Engineer: The target is thioredoxin from Mycoplasmopsis: MFQEINTDEFKQNVLPNNKGKFILVFHALWCPPCRQFKNPLTELAEKDGVQVYRINVDENPSLAAEYRVSSIPAWFIYNNGEVAYNGGGYLPYEEIKKVFDSVK

The starting nanobody is: EVQLVESGGGTVQPGGSLRLSCEVSGTTSTNYIAGWDRQAPGKQRELVATIYPDGRTTYADSVKGRFAISRDKDKNTVYLEMNNLKPEDTAVYYCDVKILSEDETYFDISWGQGTQVTVSS

Folding the sequences together gives this model.
């Protein structure tokens, strides 16, 4: 499932209730590589059943600062309520799937 | 290495004006997205204004009509003109620039250290 969420939704709903593996992505509307990345992320969500949460940095600047986001797209793979992988930039589907599957 | 140096902050009375400046160095490009954010005490950081390489500008609703972002490409400097200032505009103001990577797979974001703006009687 691919969802656009805000800070409150992430902190109050996602983090406390998702003990599995998921991907958190920071993006902005003005960011062409972020827009391109939506297709691989959607494919990951639909083909592989991955939970993908996306945060707009312009609408959620404090959360972006908390994660020290200094480039976008920025993405974090969570496992067991903790960040297990910190990545960045556009990747095609096969590559992001490879990275996601490697996190244990 | 991109560096941002902010100036122009200070204390003014309500209704006053300030002009913030942000000198951009460490890059020869003037084709970047630039902006200003602010963070008031006890509040979340918020986007204030953005200027795009083509000159298009956007503003937060709270500052529309009072603030104007602009750029001097010759001086590689970004400005925020702040007019009709209100106590709720009191915050640390941060300049930012966003530069597309050479392989076009991401944008790098750089911030300044911030400059304090205080609006009080």

Analyst: Every structure and every effect on binding here is a computed prediction, not a measurement.

Engineer: The first step is K to V at position 98 of the binder, numbering sequentially along each chain. Is binding diminished?

Analyst: Yes, predicted binding is greatly diminished. The binder's K98, in CDR3, rests against target W30, and with valine there the complex cannot be placed with confidence. Lysine's long hydrocarbon stem can lie along an indole ring, and valine probably lacks the reach. The starting design remains the parent.

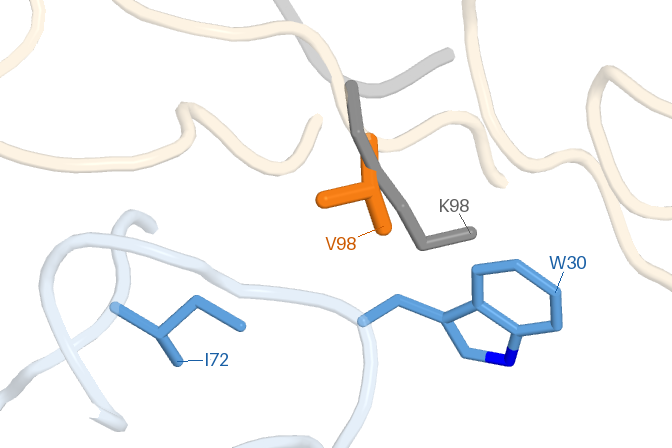
K to V at position 98, with the old side chain in gray, the new one in orange, and target W30 and I72 in blue. Dashes in these pictures mark polar contacts in a single prediction; only those that persist from model to model count as bonds in the text.

Engineer: Imagine the parent with F to I at position 107 and I to P at position 109. How would its affinity compare?

Analyst: Predicted affinity is far lower, so the parent stays. In the parent's CDR3, F107 covers target W30, C31, P32 and P33 and shares a backbone hydrogen bond with target I72. Binder I109 touches target S70 and I72 and pairs with the S70 backbone. The variant has no reliable binding mode. Isoleucine removes a broad ring and proline has no backbone NH to donate, so either could be responsible.

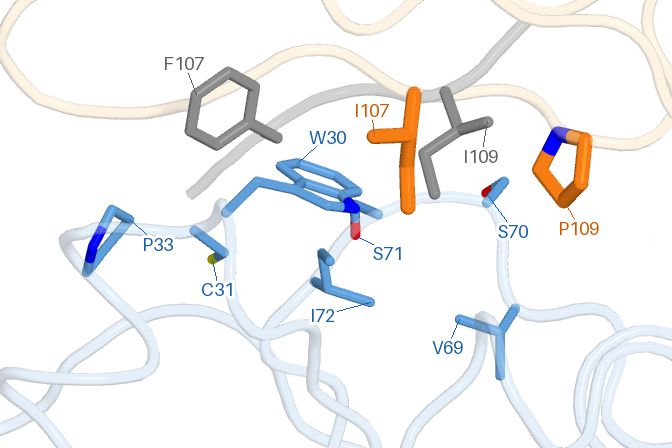
F to I at position 107 and I to P at position 109, laid onto the parent's pose beside target W30, P33, S70 and I72.

Engineer: Does Y to I at position 106, with F to L at position 107, favour or disfavour binding?

Analyst: It strongly disfavours binding in the prediction, and neither substitution is kept. Binder Y106, in CDR3, only grazes the target around S71, P73 and G89, whereas binder F107 is closely engaged. Again no trustworthy pose emerges. Losing the ring at 107 is the likelier cause, though the pair does not isolate it.

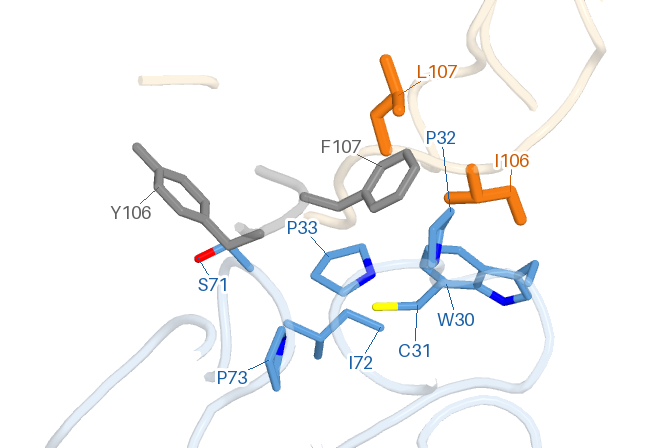
Y to I at position 106 and F to L at position 107, near target W30 through P33 and S71 through P73.

Engineer: Frankly, is Y to F at position 52, with F to Y at position 107, bad news?

Analyst: No, good news: predicted binding rises, and this becomes the parent. Binder position 52, in CDR2, still leans on target W30. Binder Y107 keeps the packing from target W30 through P33 and the backbone bond to I72. Both rings survive, one losing a hydroxyl and the other gaining one. The unchanged contacts do not explain the gain or show which substitution supplies it.

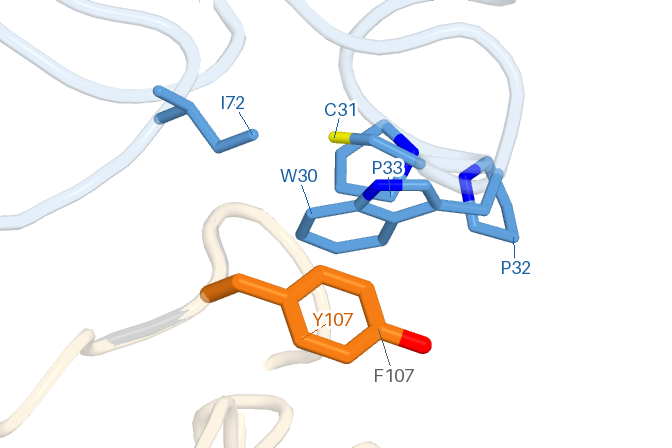
F to Y at position 107, beside target W30, C31, P32, P33 and I72.

Engineer: If we introduce F to N at position 52 and T to S at position 105, should we expect improvement?

Analyst: No, expect a decline, so the parent stands. Binder N52 makes no lasting contact where phenylalanine meets target W30. In CDR3, S105 keeps threonine's packing and backbone bond with target Y90. Binder I109 picks up target W30, but in the framework R45 loses its backbone bond to target S62 and L47 leaves target D58. The missing ring at 52 seems the more plausible cause.

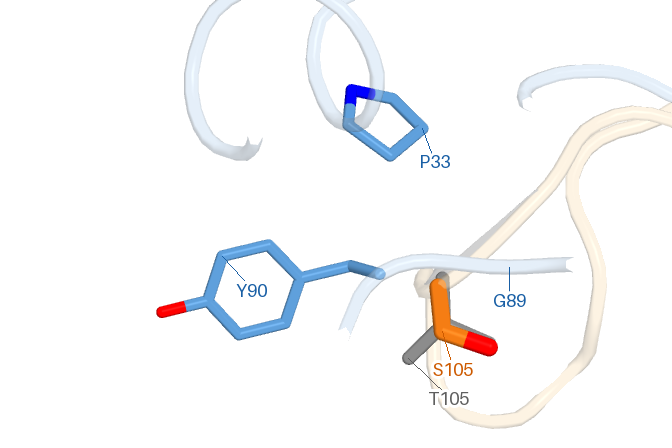
T to S at position 105, beside target P33, G89 and Y90.

Engineer: Is binding diminished with I to V at position 33 and K to I at position 98?

Analyst: Yes, modelled binding is sharply diminished, and the pair is dropped. In the parent, I33 of CDR1 and K98 both press against target W30, while the variant finds no dependable placement. The resemblance to the first step points to position 98, where a branched hydrophobic side chain appears to be a poor replacement for lysine.

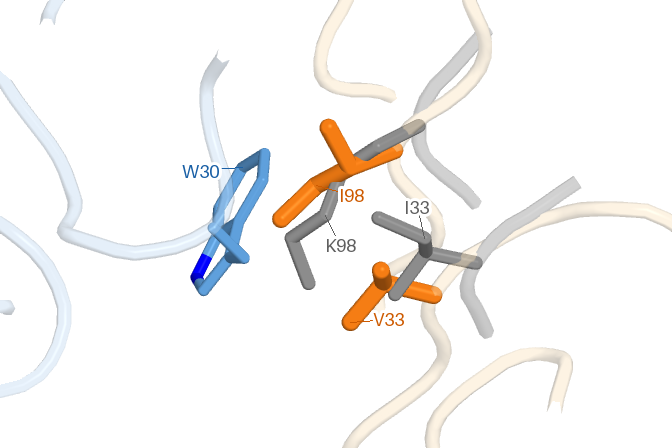
I to V at position 33 and K to I at position 98, beside target W30.

Engineer: Picture a version differing from the parent only by I to V at position 33 and D to Y at position 108. How does its affinity compare?

Analyst: Predicted affinity is higher, and both substitutions enter the parent. Binder V33 still reaches target W30 despite being smaller. In CDR3, Y108 skims target S70 and S71 just as aspartate does, and binder W111 gains contact with target V69. Neither substitution can take the credit alone, but valine's acceptance here strengthens the case against I98 in the previous step.

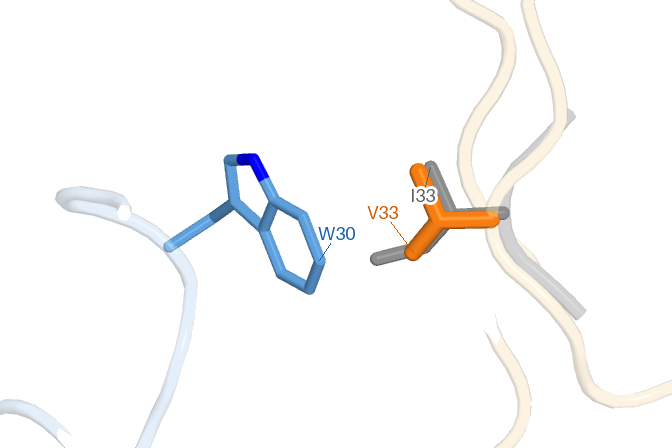
I to V at position 33, beside target W30.

Engineer: Comment on whether Y to R at position 106 favours or disfavours binding.

Analyst: It favours predicted binding and is carried forward. In the parent, Y106 lies against target S71. Arginine keeps that contact, extends over target G88 and G89, and hydrogen bonds to the G88 backbone. Glycines leave the main chain accessible, which may suit a long, flexible, polar side chain. Meanwhile binder Y108 settles onto target S71, and binder W111 lets go of target V69 and S70.

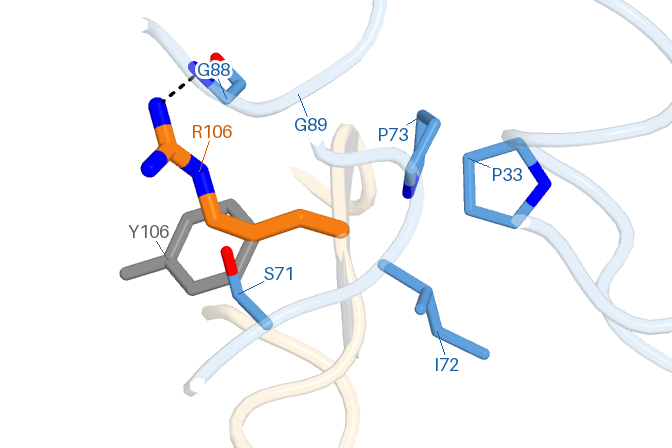
Y to R at position 106, near target S71, P73, G88 and G89.

Engineer: Plainly, is T to R at position 105, with I to N at position 109, bad news?

Analyst: Yes, computed binding suffers badly, so the parent is unchanged. Binder R105 and N109 keep their backbone bonds and packing with target Y90 and S70, respectively. However, N109 loses isoleucine's contact with target S71, and framework Q44 loses its hydrogen bond to target S62. Backbone pairing alone seems insufficient. The cost could come from polarity at 109, or from bulk and charge at 105.

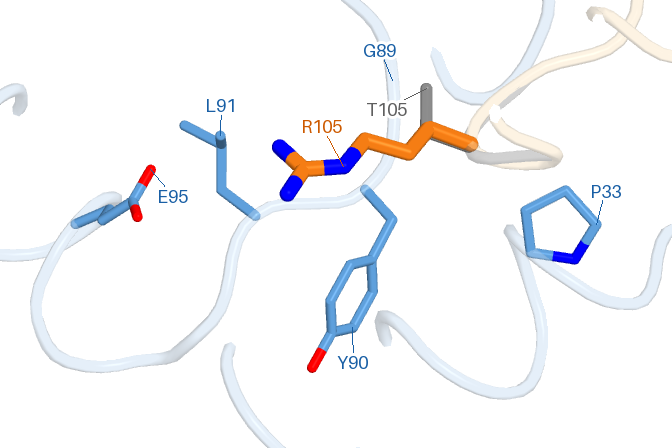
T to R at position 105, near target G89, Y90, L91 and E95.

Engineer: Should we expect improvement from L to I at position 100 and Y to N at position 108?

Analyst: No, expect no meaningful change, and the parent stays. At binder position 100, in CDR3, either isomer sits against target P33. Binder N108 only brushes target S70 and S71, and binder Y107 loses target C31, while binder W111 gains target S70. Tyrosine's packing at 108 therefore looks dispensable, unless the changes offset each other.

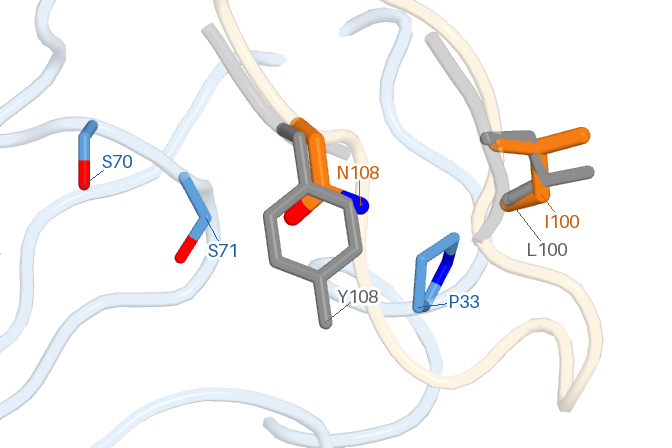
L to I at position 100 and Y to N at position 108, beside target P33, S70 and S71.

Engineer: Does R to W at position 106 diminish binding?

Analyst: Yes, predicted binding falls steeply, so arginine stays. Tryptophan still meets target S71 and G89 but loses both the packing and the hydrogen bond at G88. Binder Y108 also leaves target S71, and binder Q44 no longer bonds to target S62. A rigid, bulky ring apparently cannot follow this surface as arginine does.

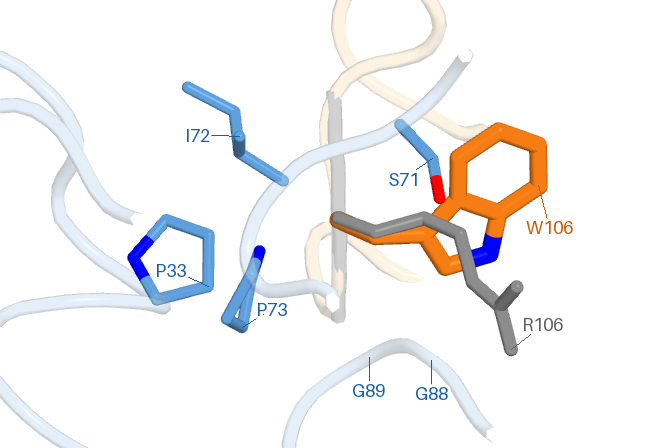
R to W at position 106, near target S71, P73, G88 and G89.

Engineer: Imagine Y to R at position 107 together with I to L at position 109. Where would affinity stand?

Analyst: Far below the parent's, by prediction, so both are discarded. The variant cannot be positioned reliably, which leaves its contacts unknown. Arginine puts a charge where the binder's ring covers the largely nonpolar target stretch from W30 to P33. That is a plausible mismatch, though leucine could also fit differently against target S70 and S71.

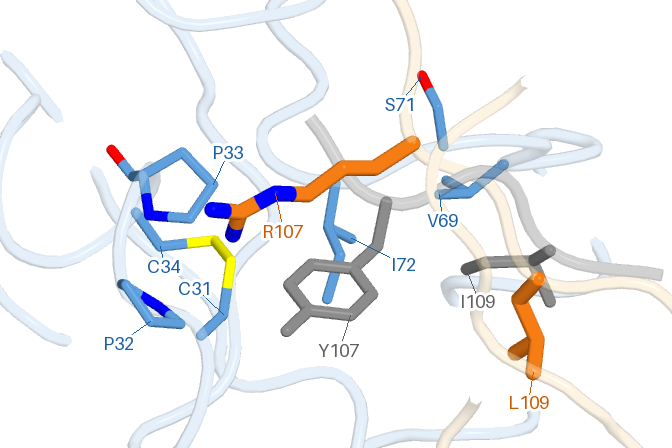
Y to R at position 107 and I to L at position 109, laid onto the parent's pose near target C31, P33, S71 and I72.

Engineer: Does Y to R at position 107, with Y to D at position 108, favour or disfavour binding?

Analyst: It heavily disfavours modelled binding, and the parent holds. Binder R107 keeps target W30 and the backbone bond to I72 but gives up C31, P32 and P33. Binder D108 hardly reaches target S70 and S71, and binder R106 comes away from target G88 and G89. Arginine at 107 is common to this step and the previous one, making it the main suspect.

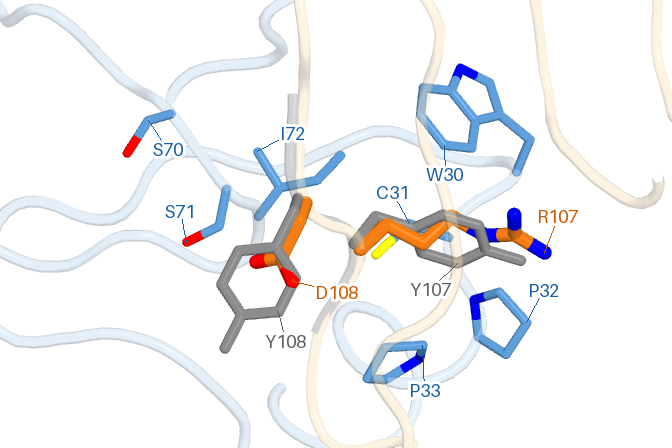
Y to R at position 107 and Y to D at position 108, beside target W30 through P33 and S70 through I72.

Engineer: Real talk, is E to Q at position 104, with Y to D at position 108, bad news?

Analyst: No, the prediction is neutral, and the parent is retained. Binder position 104, in CDR3, only grazes target P33 with either residue, and binder D108 loosens the contact with target S71. Aspartate's tolerance here further implicates R107 in the previous step. Binder R106 also loses its packing and hydrogen bond at target G88 without an evident penalty, so that bond alone probably does not explain arginine's advantage.

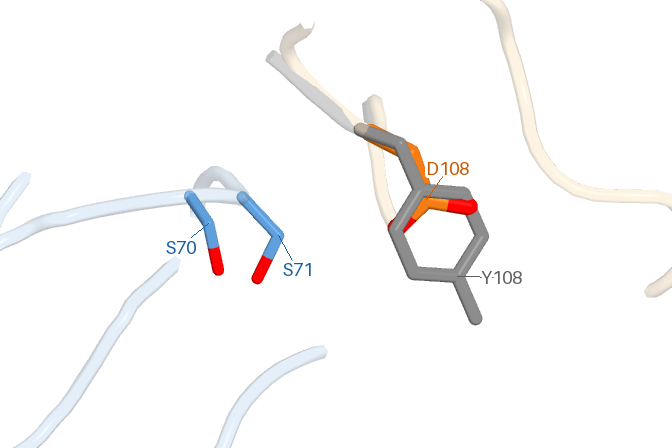
Y to D at position 108, beside target S70 and S71.

Engineer: If we introduce F to K at position 52, should the binder improve?

Analyst: No, expect a large decline, so phenylalanine stays. Lysine makes only glancing contact with target W30. Binder Q44 loses its bond to target S62, although binder W111 gains target V69. Along with the asparagine variant, this suggests that position 52 needs a nonpolar ring against the target's tryptophan.

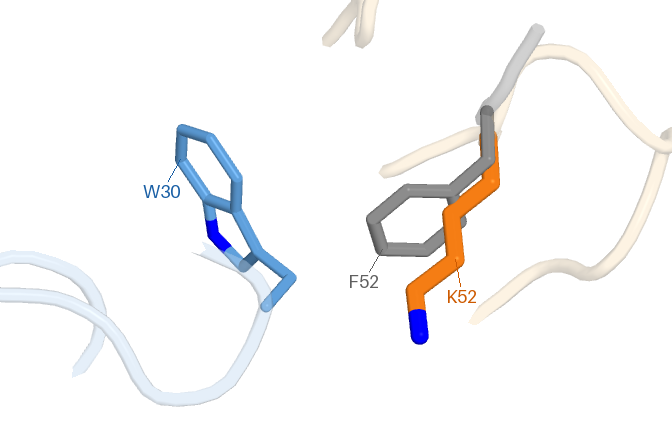
F to K at position 52, beside target W30.

Engineer: Is binding diminished with F to Y at position 52 and R to G at position 106?

Analyst: Yes, greatly diminished in the prediction, and neither is kept. Binder Y52 still lies on target W30. Binder G106 gives up the hold on target S71, G88 and G89, and the bond from binder Q44 to target S62 disappears. Removing the side chain and making the loop more flexible probably matters, but the restored hydroxyl at 52 may contribute.

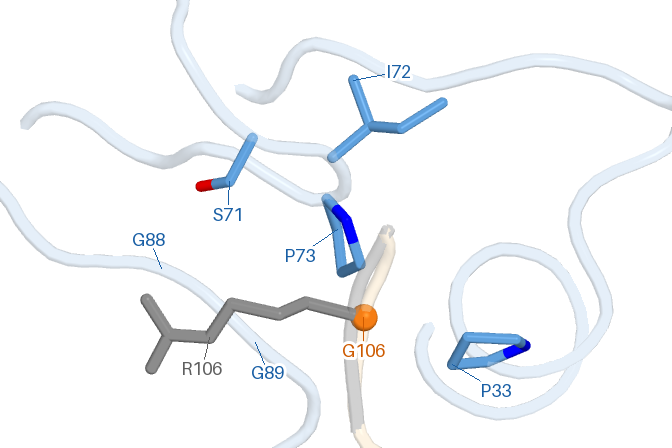
R to G at position 106, near target P33, S71, P73, G88 and G89.

Engineer: Picture the parent with Y to I at position 107 and Y to N at position 108. How would its affinity compare?

Analyst: Predicted affinity is much lower, so the parent stays. Binder I107 retains target W30, C31 and P33, and both touches and bonds to I72, but misses P32. Binder N108 only skims target S70 and S71. Binder Q44 and R45 loosen their hold on target S62, and binder T105 stops packing against target Y90, though binder W111 gains target S70. Since N108 is tolerated in an earlier step, the lost ring at 107 is the likelier cause.

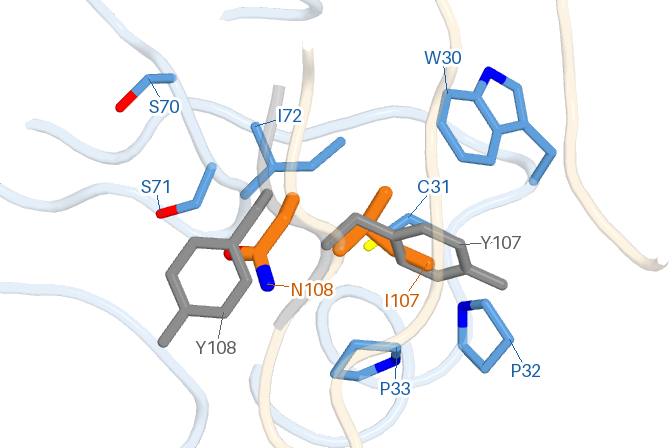
Y to I at position 107 and Y to N at position 108, beside target W30 through P33 and S70 through I72.

Engineer: Which design is best overall?

Analyst: The current parent, predicted to bind far better than the start. It carries I to V at position 33, Y to F at position 52, Y to R at position 106, F to Y at position 107 and D to Y at position 108.

Its sequence is: EVQLVESGGGTVQPGGSLRLSCEVSGTTSTNYVAGWDRQAPGKQRELVATIFPDGRTTYADSVKGRFAISRDKDKNTVYLEMNNLKPEDTAVYYCDVKILSEDETRYYISWGQGTQVTVSS

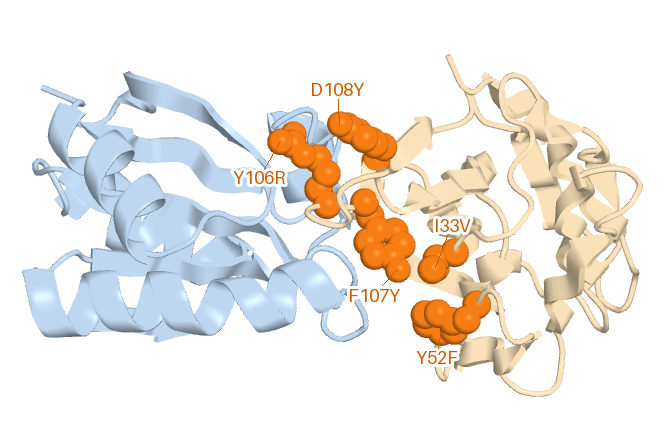
The whole final complex, with the target in pale blue, the binder in pale orange, and side chains that differ from the start as orange spheres.

Engineer: What does this target want from a binder?

Analyst: The predictions favour surrounding target W30 with a small hydrophobic residue at binder position 33, an aromatic ring at 52 and lysine at 98. Another ring at 107 should cover target W30 through P33, with leucine or isoleucine at 100 beside P33.

They also favour CDR3 backbone bonds from 105, 107 and 109 to target Y90, I72 and S70, respectively, keeping threonine at 105 and isoleucine at 109. Flexible arginine at 106 suits the target surface from S71 to the glycines at 88 and 89. Framework Q44, R45 and L47 hold the target patch of D58, P61 and S62, while binder positions 104 and 108 appear more forgiving.

The predictions argue against branched residues at 98, aliphatic or charged ones at 107, asparagine or lysine at 52, and tryptophan or glycine at 106. Several of those warnings rest on paired substitutions, and the clearest are valine at 98, lysine at 52 and tryptophan at 106.